# A minibinder against a DUF2299 protein, mutant by mutant

We began with a 67-residue minibinder of three helices, modelled against a DUF2299 domain-containing protein from Methanobrevibacter. Its first helix lay across the target's strands, its second reached toward a target helix, and a loop and the third helix rested against a target loop.

Target sequence: MIDESKIIKWLTDEGLLNKKIQDQNANFHYIINYPQDHMMDLIQPVGKEDMILIGCATEIAEEQKNMISQSSKQIKENFIWAMRFTLNQFLVDFELEHPDNELNRFLITDEIFEDGLTKNELIHTIKRIYKSKLQCLWLIDKTFSSTSIDLNDFDNQ

Starting binder: SSEENRASKARLNFFRYLGTVKALREARRAGASQKRIESFEKKIAGLREWFVKTGSYTEEELDEPMR

Modelled complex:
């Protein structure tokens, strides 16, 4: 059985806990911050009491959507594959929403099962999800660069 | 199983909803254009409609992240 109190203590001790929210499809659901002001979700799904799920959804900025839209079909296709290869290397689960090969948003998730739940694994999973997102943001910048992209704007997503 | 698939889809869409609510909050804070604000609001409305149609989340659960 996963110990919710232990998770709360670990998150609190490391300054990662934001708040608990209502979720009828979860035994518990927390908003967590990593890094500062960057929100992710930690849940235990109803019916899956032997694990927790951590997730982060990202909307593509309008300026980036416009640049993607103006790209050739080959650039769009190569970019979606580059996203897949990038995320696959982090050993995270992911979903890309890309109608007509135009990336609109993406979701990164990972699970920790009861037999692997330690403070170390919790913190590293949180970091891995963020690092994988950060590398995707760098890939977007590199592929669809403009003369004045501010990485802090991406982090606020 | 069809029930497992529905639960997984509801969970996925709730992550999408929370991400879009976060994006809307940040866009309002940054003074983004009305067109961009309306785009996020439309996405939120579509997801809320889906949650109501499927019975997967209550109005209170959907309202809480908006606060």

At the centre, binder Phe15 sat on a largely nonpolar patch around target Ile43 and Leu107. To one side, binder Thr20 and Lys43 met target Glu59. To the other, binder Tyr57 and Glu61 hydrogen-bonded to the target loop running from Ile21 to Asn25.

All structures and outcomes here were computed, and none was confirmed by experiment. Every mutation was made in the binder, on the best design so far.

## 1. Tyr57Lys

On this prediction, Tyr57Lys made binding weaker. From the binder's loop, the tyrosine had rested against target Asp23 and Asn25 and hydrogen-bonded to both. The mutant could not be placed reliably, so we can only infer that a flexible lysine was a poor substitute for the ring and its hydroxyl. We kept the starting design.

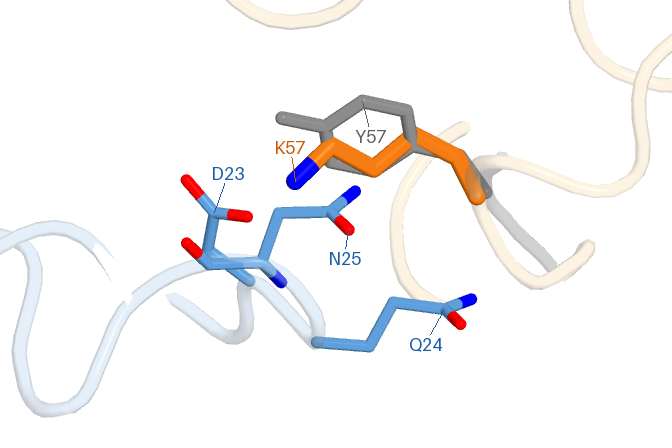
Tyr57Lys is laid onto the earlier design's pose beside target Asp23, Gln24 and Asn25, with the old side chain gray, the new one orange and the target's residues blue. Each close-up shows one of several predicted models, with close polar atoms joined by dashes; the discussion ignores those that don't recur across predictions.

## 2. Phe15Ile

Under Phe15Ile, predicted affinity went up sharply. In the first helix, isoleucine kept the ring's contacts with target Asp41, Ile43, Gly55 and Leu107, giving up Leu53. Nearby, binder Arg16 reached target Leu107, and binder Lys22 moved its hydrogen bond from the backbone of target Met39 to that of Asp37. A smaller hydrophobic side chain may have let the helix settle better on the strands. We carried Ile15 forward.

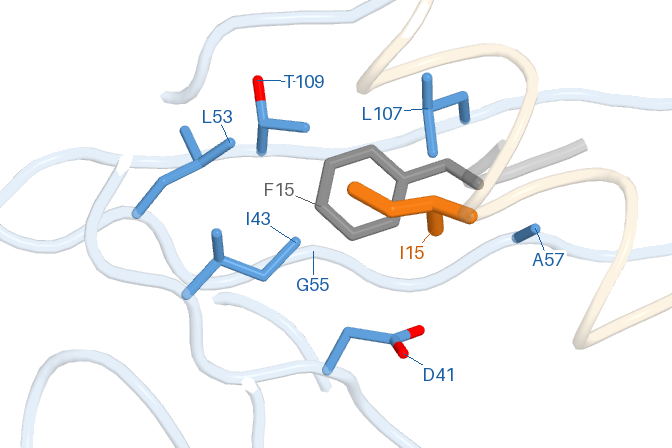
Phe15Ile is shown among target Asp41, Ile43, Leu53, Gly55 and Leu107.

## 3. Glu61Gln

Glu61Gln was expected to weaken the complex. In the third helix, glutamate had lain along target Gln22, Asp23 and Gln24, hydrogen-bonding to Gln24 and its backbone. Glutamine touched only Gln24 and lost those bonds. Since the two side chains have nearly the same shape, the likely difference was that a carboxylate accepts hydrogen bonds better than an amide.

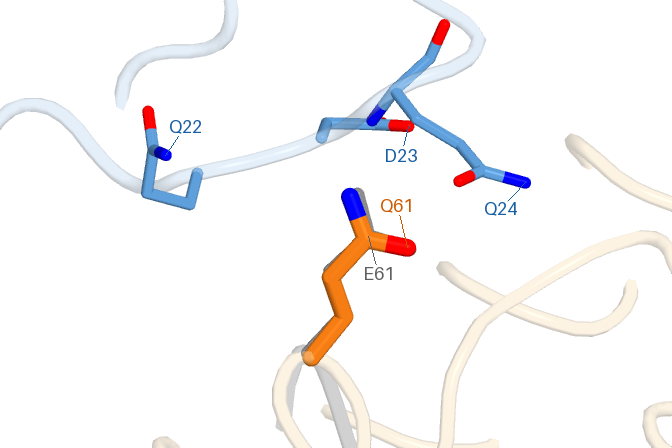
Glu61Gln is shown beside target Gln22, Asp23 and Gln24.

## 4. Phe14His

Carrying Phe14His, the binder formed a weaker modelled interaction than the best design so far. This first-helix phenylalanine had leaned on target Asp23 and His29. Histidine gained a hydrogen bond to Asp23 but let go of His29, and binder Arg11 lost target Ile43 and Leu53. The new bond apparently did not repay the lost packing.

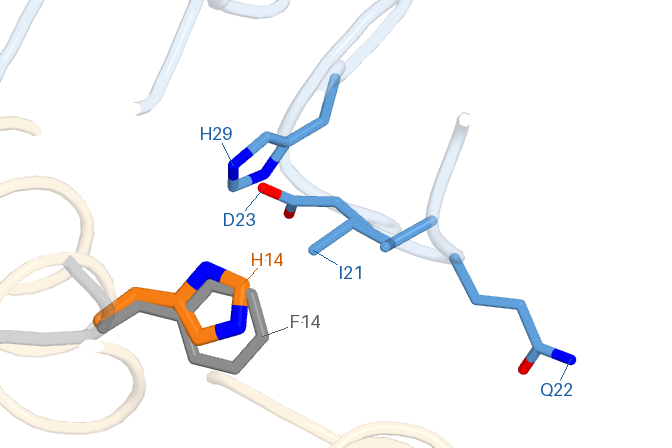
Phe14His appears with target Ile21, Gln22, Asp23 and His29.

## 5. Arg11Phe and Glu61Gln

Together, Arg11Phe and Glu61Gln made predicted binding much weaker. In the first helix, Arg11 had lain against target Ile43, Pro45 and Leu53, while Glu61 had held target Gln24. Glu61Gln alone had cost less, so the phenylalanine seems to have added to the damage, perhaps through its rigid bulk. The mutant's placement was too uncertain to tell us more.

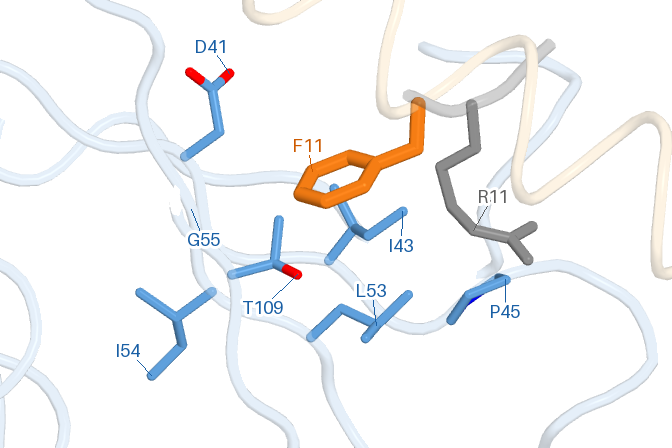
Arg11Phe is shown with target Asp41, Ile43, Pro45 and Leu53.

## 6. Ala23Arg and Ser56Arg

Under Ala23Arg and Ser56Arg, computed affinity fell steeply. Ala23, in the first helix, had only grazed target Glu59, and Ser56, in the loop, had hydrogen-bonded through its backbone to target Asn25. Either site may have lacked room for arginine, but no dependable arrangement emerged, and we cannot divide the blame.

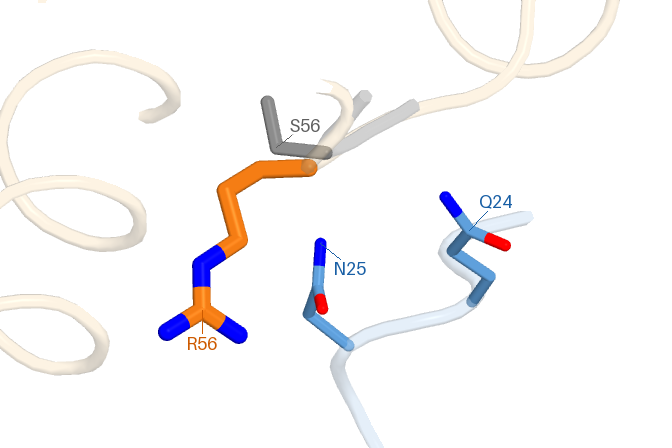
Ser56Arg appears beside target Gln24 and Asn25.

## 7. Ser39Arg and Lys43Ser

Ser39Arg with Lys43Ser, both in the second helix, was expected to weaken the complex. Arginine formed a salt bridge with target Glu62, where serine had merely brushed target Lys65. Shortening binder Lys43, however, removed a salt bridge to target Glu59 and a hydrogen bond to target Asn104. The new charge pair may have been worth less than the contacts surrendered.

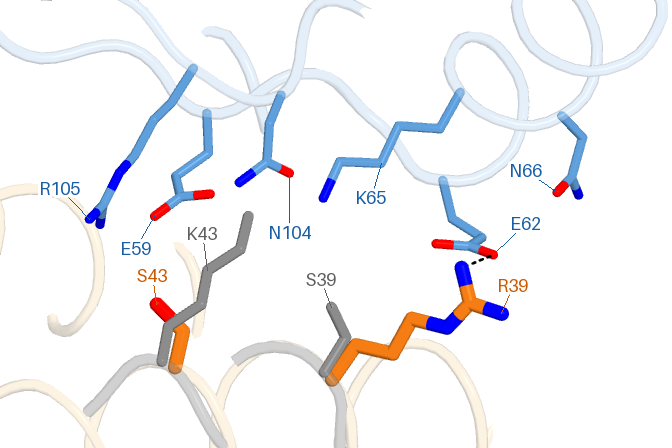
Lys43Ser and Ser39Arg are shown with target Glu59, Glu62, Lys65 and Asn104.

## 8. Leu12Trp and Glu61Tyr

With Leu12Trp and Glu61Tyr, the modelled interaction was far weaker than that of the best design so far. In the first helix, leucine had touched target Leu107, and tryptophan added Leu53, Gly55 and Thr109. Tyrosine stayed against the target loop but lacked glutamate's hydrogen bonds. Binder Arg16 also lost its salt bridge to target Glu95, and binder Thr20 its hydrogen bond to target Glu59. Broader packing apparently could not replace these polar links.

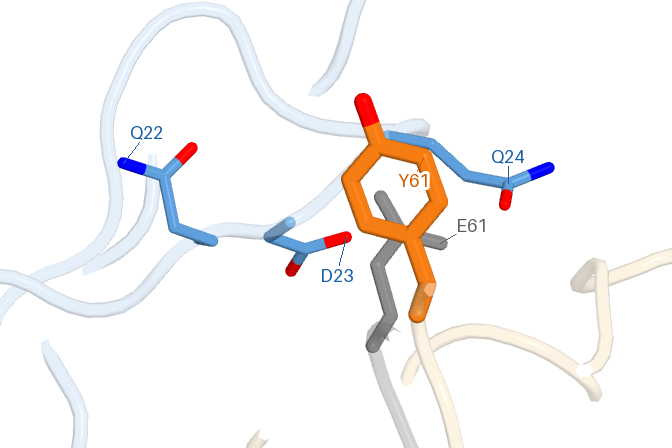
Glu61Tyr appears alongside target Gln22, Asp23 and Gln24.

## 9. Ser39Ala and Thr58Ile

On this prediction, Ser39Ala with Thr58Ile made binding weaker. Alanine gave up serine's faint contact with target Lys65, while isoleucine, in the loop, skimmed target Gln24 just as threonine had. Elsewhere, packing was lost between binder Arg16 and target Leu107, and between binder Glu64 and target Gln22. The contacts at the mutated sites did not explain the result.

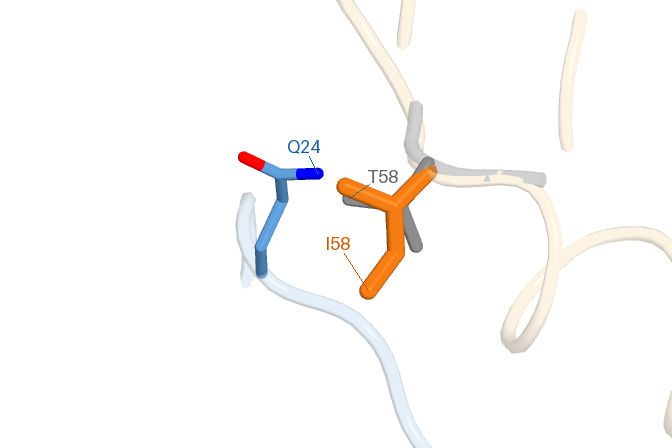
Thr58Ile is shown next to target Gln24.

## 10. Ala7Arg and Lys22His

Under Ala7Arg and Lys22His, both in the first helix, predicted affinity went up. Alanine had made no lasting contact, whereas arginine reached target Asn25. Histidine kept lysine's contact with target Met39 and its hydrogen bond to the backbone of target Asp37. Binder Phe14 also gained target Ile21, and binder Arg36 formed a salt bridge with target Asp153, although some packing was lost elsewhere. Either mutation could have been responsible, and we carried both forward with Ile15.

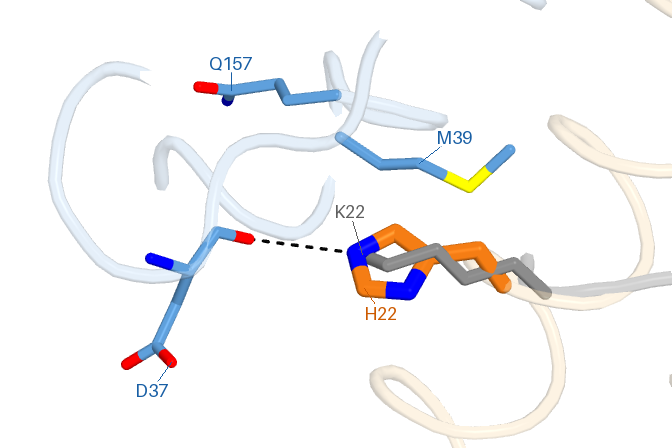
Lys22His appears with target Asp37, Met39 and Gln157.

## 11. Arg11Glu

Arg11Glu was expected to weaken the complex. Arginine had covered target Ile43 and Pro45, but glutamate reached only Pro45, and the salt bridge from binder Arg36 to target Asp153 disappeared. Arginine's long hydrocarbon stem probably suited this nonpolar spot better than a shorter chain ending in a carboxylate.

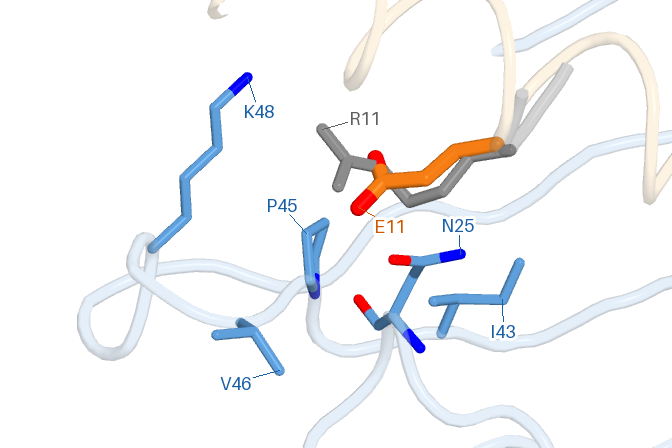
Arg11Glu is shown near target Ile43, Pro45 and Lys48.

## 12. Arg7Thr and Gly19Tyr

Carrying Arg7Thr and Gly19Tyr, the binder formed a much weaker predicted interaction than the best design so far. Threonine lost arginine's contact with target Asn25. In the first helix, Gly19 had scarcely met target Met39 and Asn156, while tyrosine pressed against Met39, Ala57, Thr58 and Glu59. The ring may have crowded a close approach between helix and target, though its effect was not isolated.

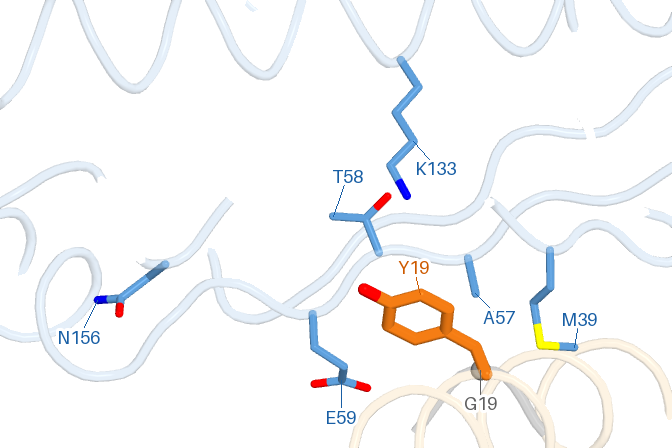
Gly19Tyr appears among target Met39, Ala57, Thr58 and Glu59.

## 13. Leu18Trp and Ser39Asn

Leu18Trp with Ser39Asn made computed binding much weaker. In the first helix, leucine had touched target Ile21, and tryptophan spread to Lys19 and Ile31 as well. Asparagine turned a glancing contact with target Glu62 into a hydrogen bond. Yet binder Arg7, Phe14 and Glu64 all lost packing against the target loop, so the local gains may have come at their expense.

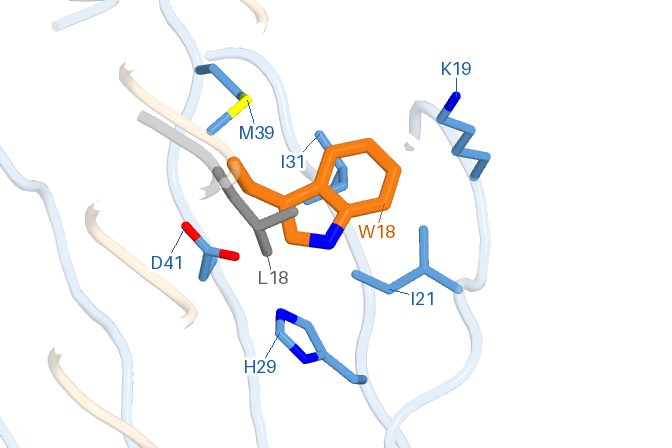
Leu18Trp is shown with target Lys19, Ile21, His29 and Ile31.

## 14. Arg16Val and Gly19Leu

Under Arg16Val and Gly19Leu, modelled affinity dropped sharply. In the first helix, valine still touched target Arg105 but lost arginine's contact with target Ala57 and its salt bridge to Glu95. Leucine pushed against target Ala57 and Thr58, and binder His22 lost its hydrogen bond to target Asp37. The missing salt bridge, added bulk at position 19, or both could account for the drop.

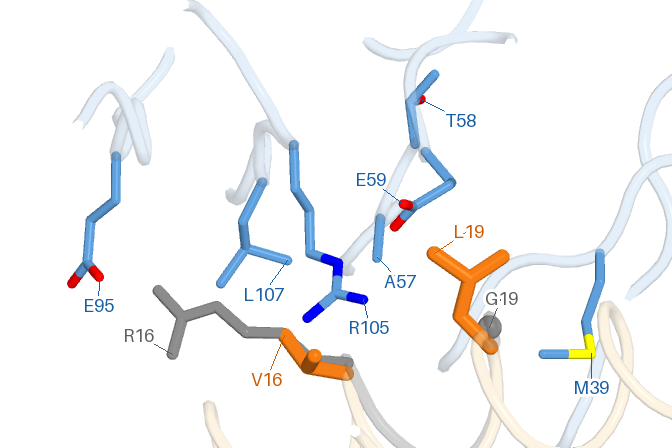
Arg16Val and Gly19Leu appear with target Ala57, Thr58, Glu95 and Arg105.

## 15. Ala23Ser

Ala23Ser was expected to leave the strength of the complex about unchanged. Alanine had touched target Asn156, near the end of that chain, and serine found no steady partner. That contact presumably mattered little, and we stayed with alanine.

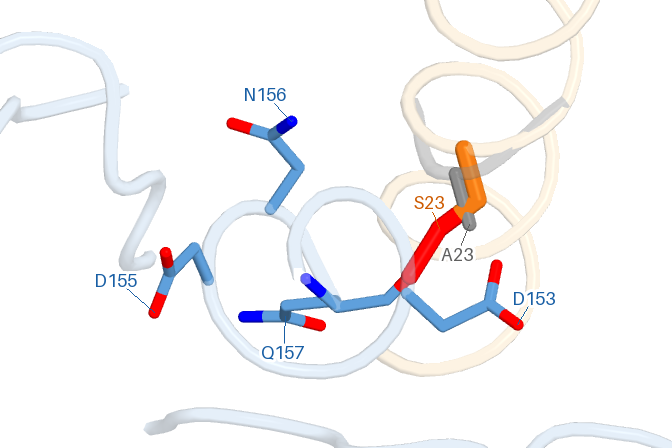
Ala23Ser is shown near target Asp153, Asp155, Asn156 and Gln157.

## 16. Glu61Arg

With Glu61Arg, the predicted interaction was far weaker than that of the best design so far. Glutamate had hydrogen-bonded to target Gln24 and its backbone, whereas the mutant had no trustworthy position on the target. Arginine is longer, oppositely charged and a hydrogen-bond donor, so it probably could not take over an acceptor's role.

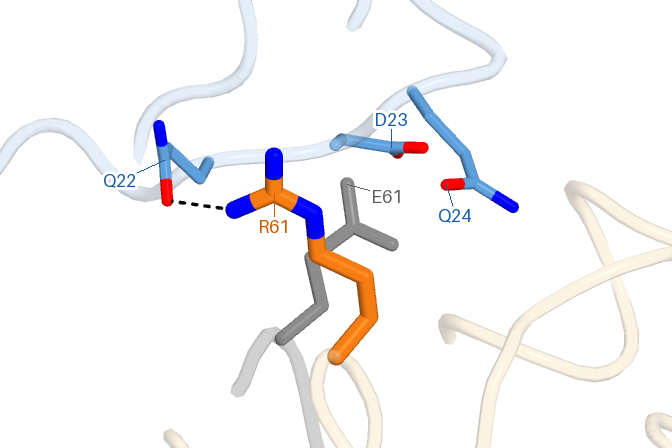
Glu61Arg appears beside target Gln22, Asp23 and Gln24.

## 17. Tyr57Lys

Tyr57Lys, now in the design bearing Arg7, Ile15 and His22, made predicted binding much weaker. This time we could see lysine form a salt bridge with target Asp23, but tyrosine's packing and its hydrogen bond to target Asn25 were gone. Binder Arg7 lost Asn25 too, and binder Glu61 sat near the like charge of target Asp23. This loop seemed to prefer a hydrogen-bonding ring to a simple opposite charge.

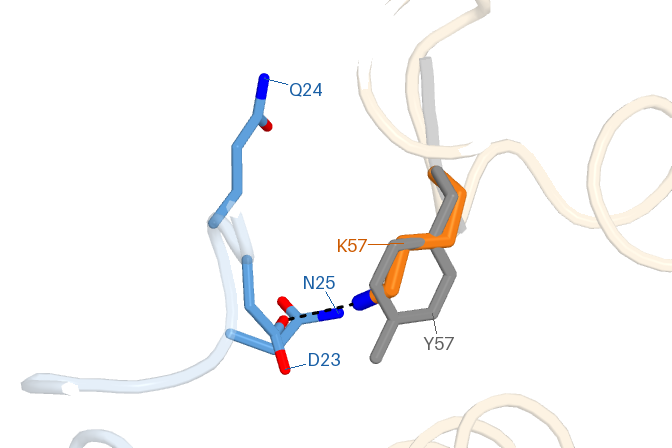
Tyr57Lys is shown with target Asp23, Gln24 and Asn25.

## 18. Arg11Ile

Under Arg11Ile, computed affinity went up. Isoleucine kept the contacts with target Ile43 and Pro45 and added Asn25. Along the same helix, binder Glu4 reached target Lys48, binder Arg7 reached target Val46, and binder Ile15 met target Gly55. A compact hydrophobic side chain plausibly fitted here better than a charged one or a broad ring. We carried Ile11 forward.

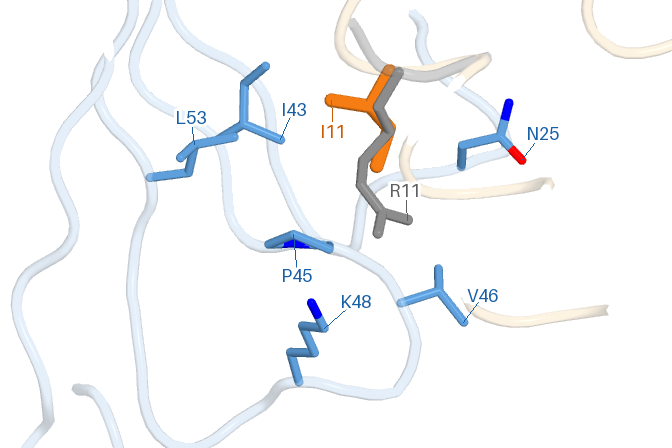
Arg11Ile appears among target Asn25, Ile43, Pro45, Val46 and Lys48.

## 19. Leu12Asp and Tyr57Lys

Leu12Asp with Tyr57Lys was expected to weaken the complex greatly. Leucine had rested on target Leu107, and tyrosine had held target Asp23 and Asn25. The mutant's own contacts could not be assigned with confidence. A carboxylate would be an awkward neighbour for Leu107, but Tyr57Lys had already been costly alone, so aspartate's share remained unknown.

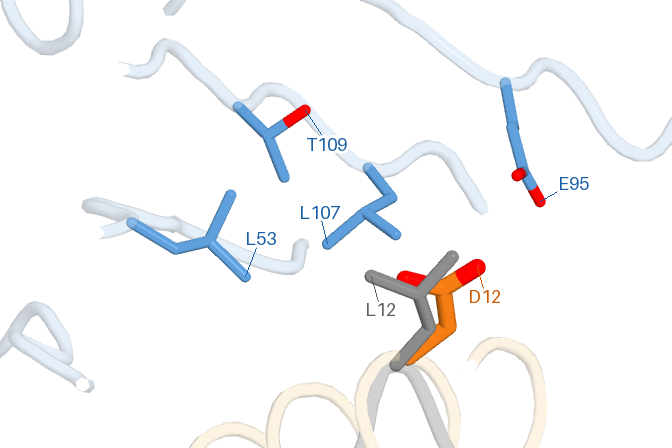
Leu12Asp is laid onto the earlier design's pose near target Leu53, Glu95, Leu107 and Thr109.

## What this target wants from a binder

The overall best was mutant 18, which carried Ala7Arg, Arg11Ile, Phe15Ile and Lys22His. Its interface was modelled with confidence, and it was predicted to bind far better than the starting design.

Final binder: SSEENRRSKAILNFIRYLGTVHALREARRAGASQKRIESFEKKIAGLREWFVKTGSYTEEELDEPMR

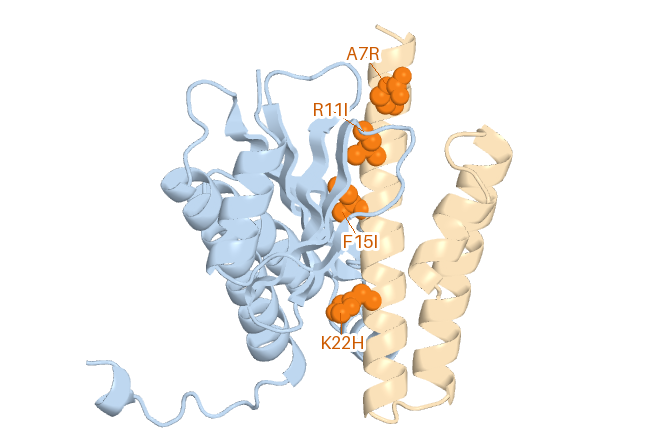
The whole final complex is shown with the target pale blue, the binder pale orange and the side chains that differ from the start as orange spheres.

At the centre, the predictions favored compact hydrophobic side chains, with isoleucine at binder positions 11 and 15 covering target Ile43, Pro45, Gly55 and Leu107. Each isoleucine earned its place as a single mutation. Beside them, phenylalanine was preferred to histidine at 14, and leucine remained at 12 and 18. Binder Arg7 and His22 were favored as a pair.

At the edges, the predictions favored well-matched polar groups. The target loop called for tyrosine at binder position 57, facing target Asp23 and Asn25, and glutamate at 61, facing target Gln24. The best design also kept salt bridges from binder Arg16 to target Glu95 and from binder Lys43 to target Glu59, though the evidence for these came only from double mutants.

Finally, the predictions argued against replacing binder Tyr57 or Glu61, and against an acid at position 11. More tentatively, because those mutations came in pairs, they argued against large rings at 11, 12 and 18, and against bulk in place of Gly19. Several larger side chains touched more of the target in mutants that fared much worse, so we should judge each new contact together with what the rest of the interface gives up for it.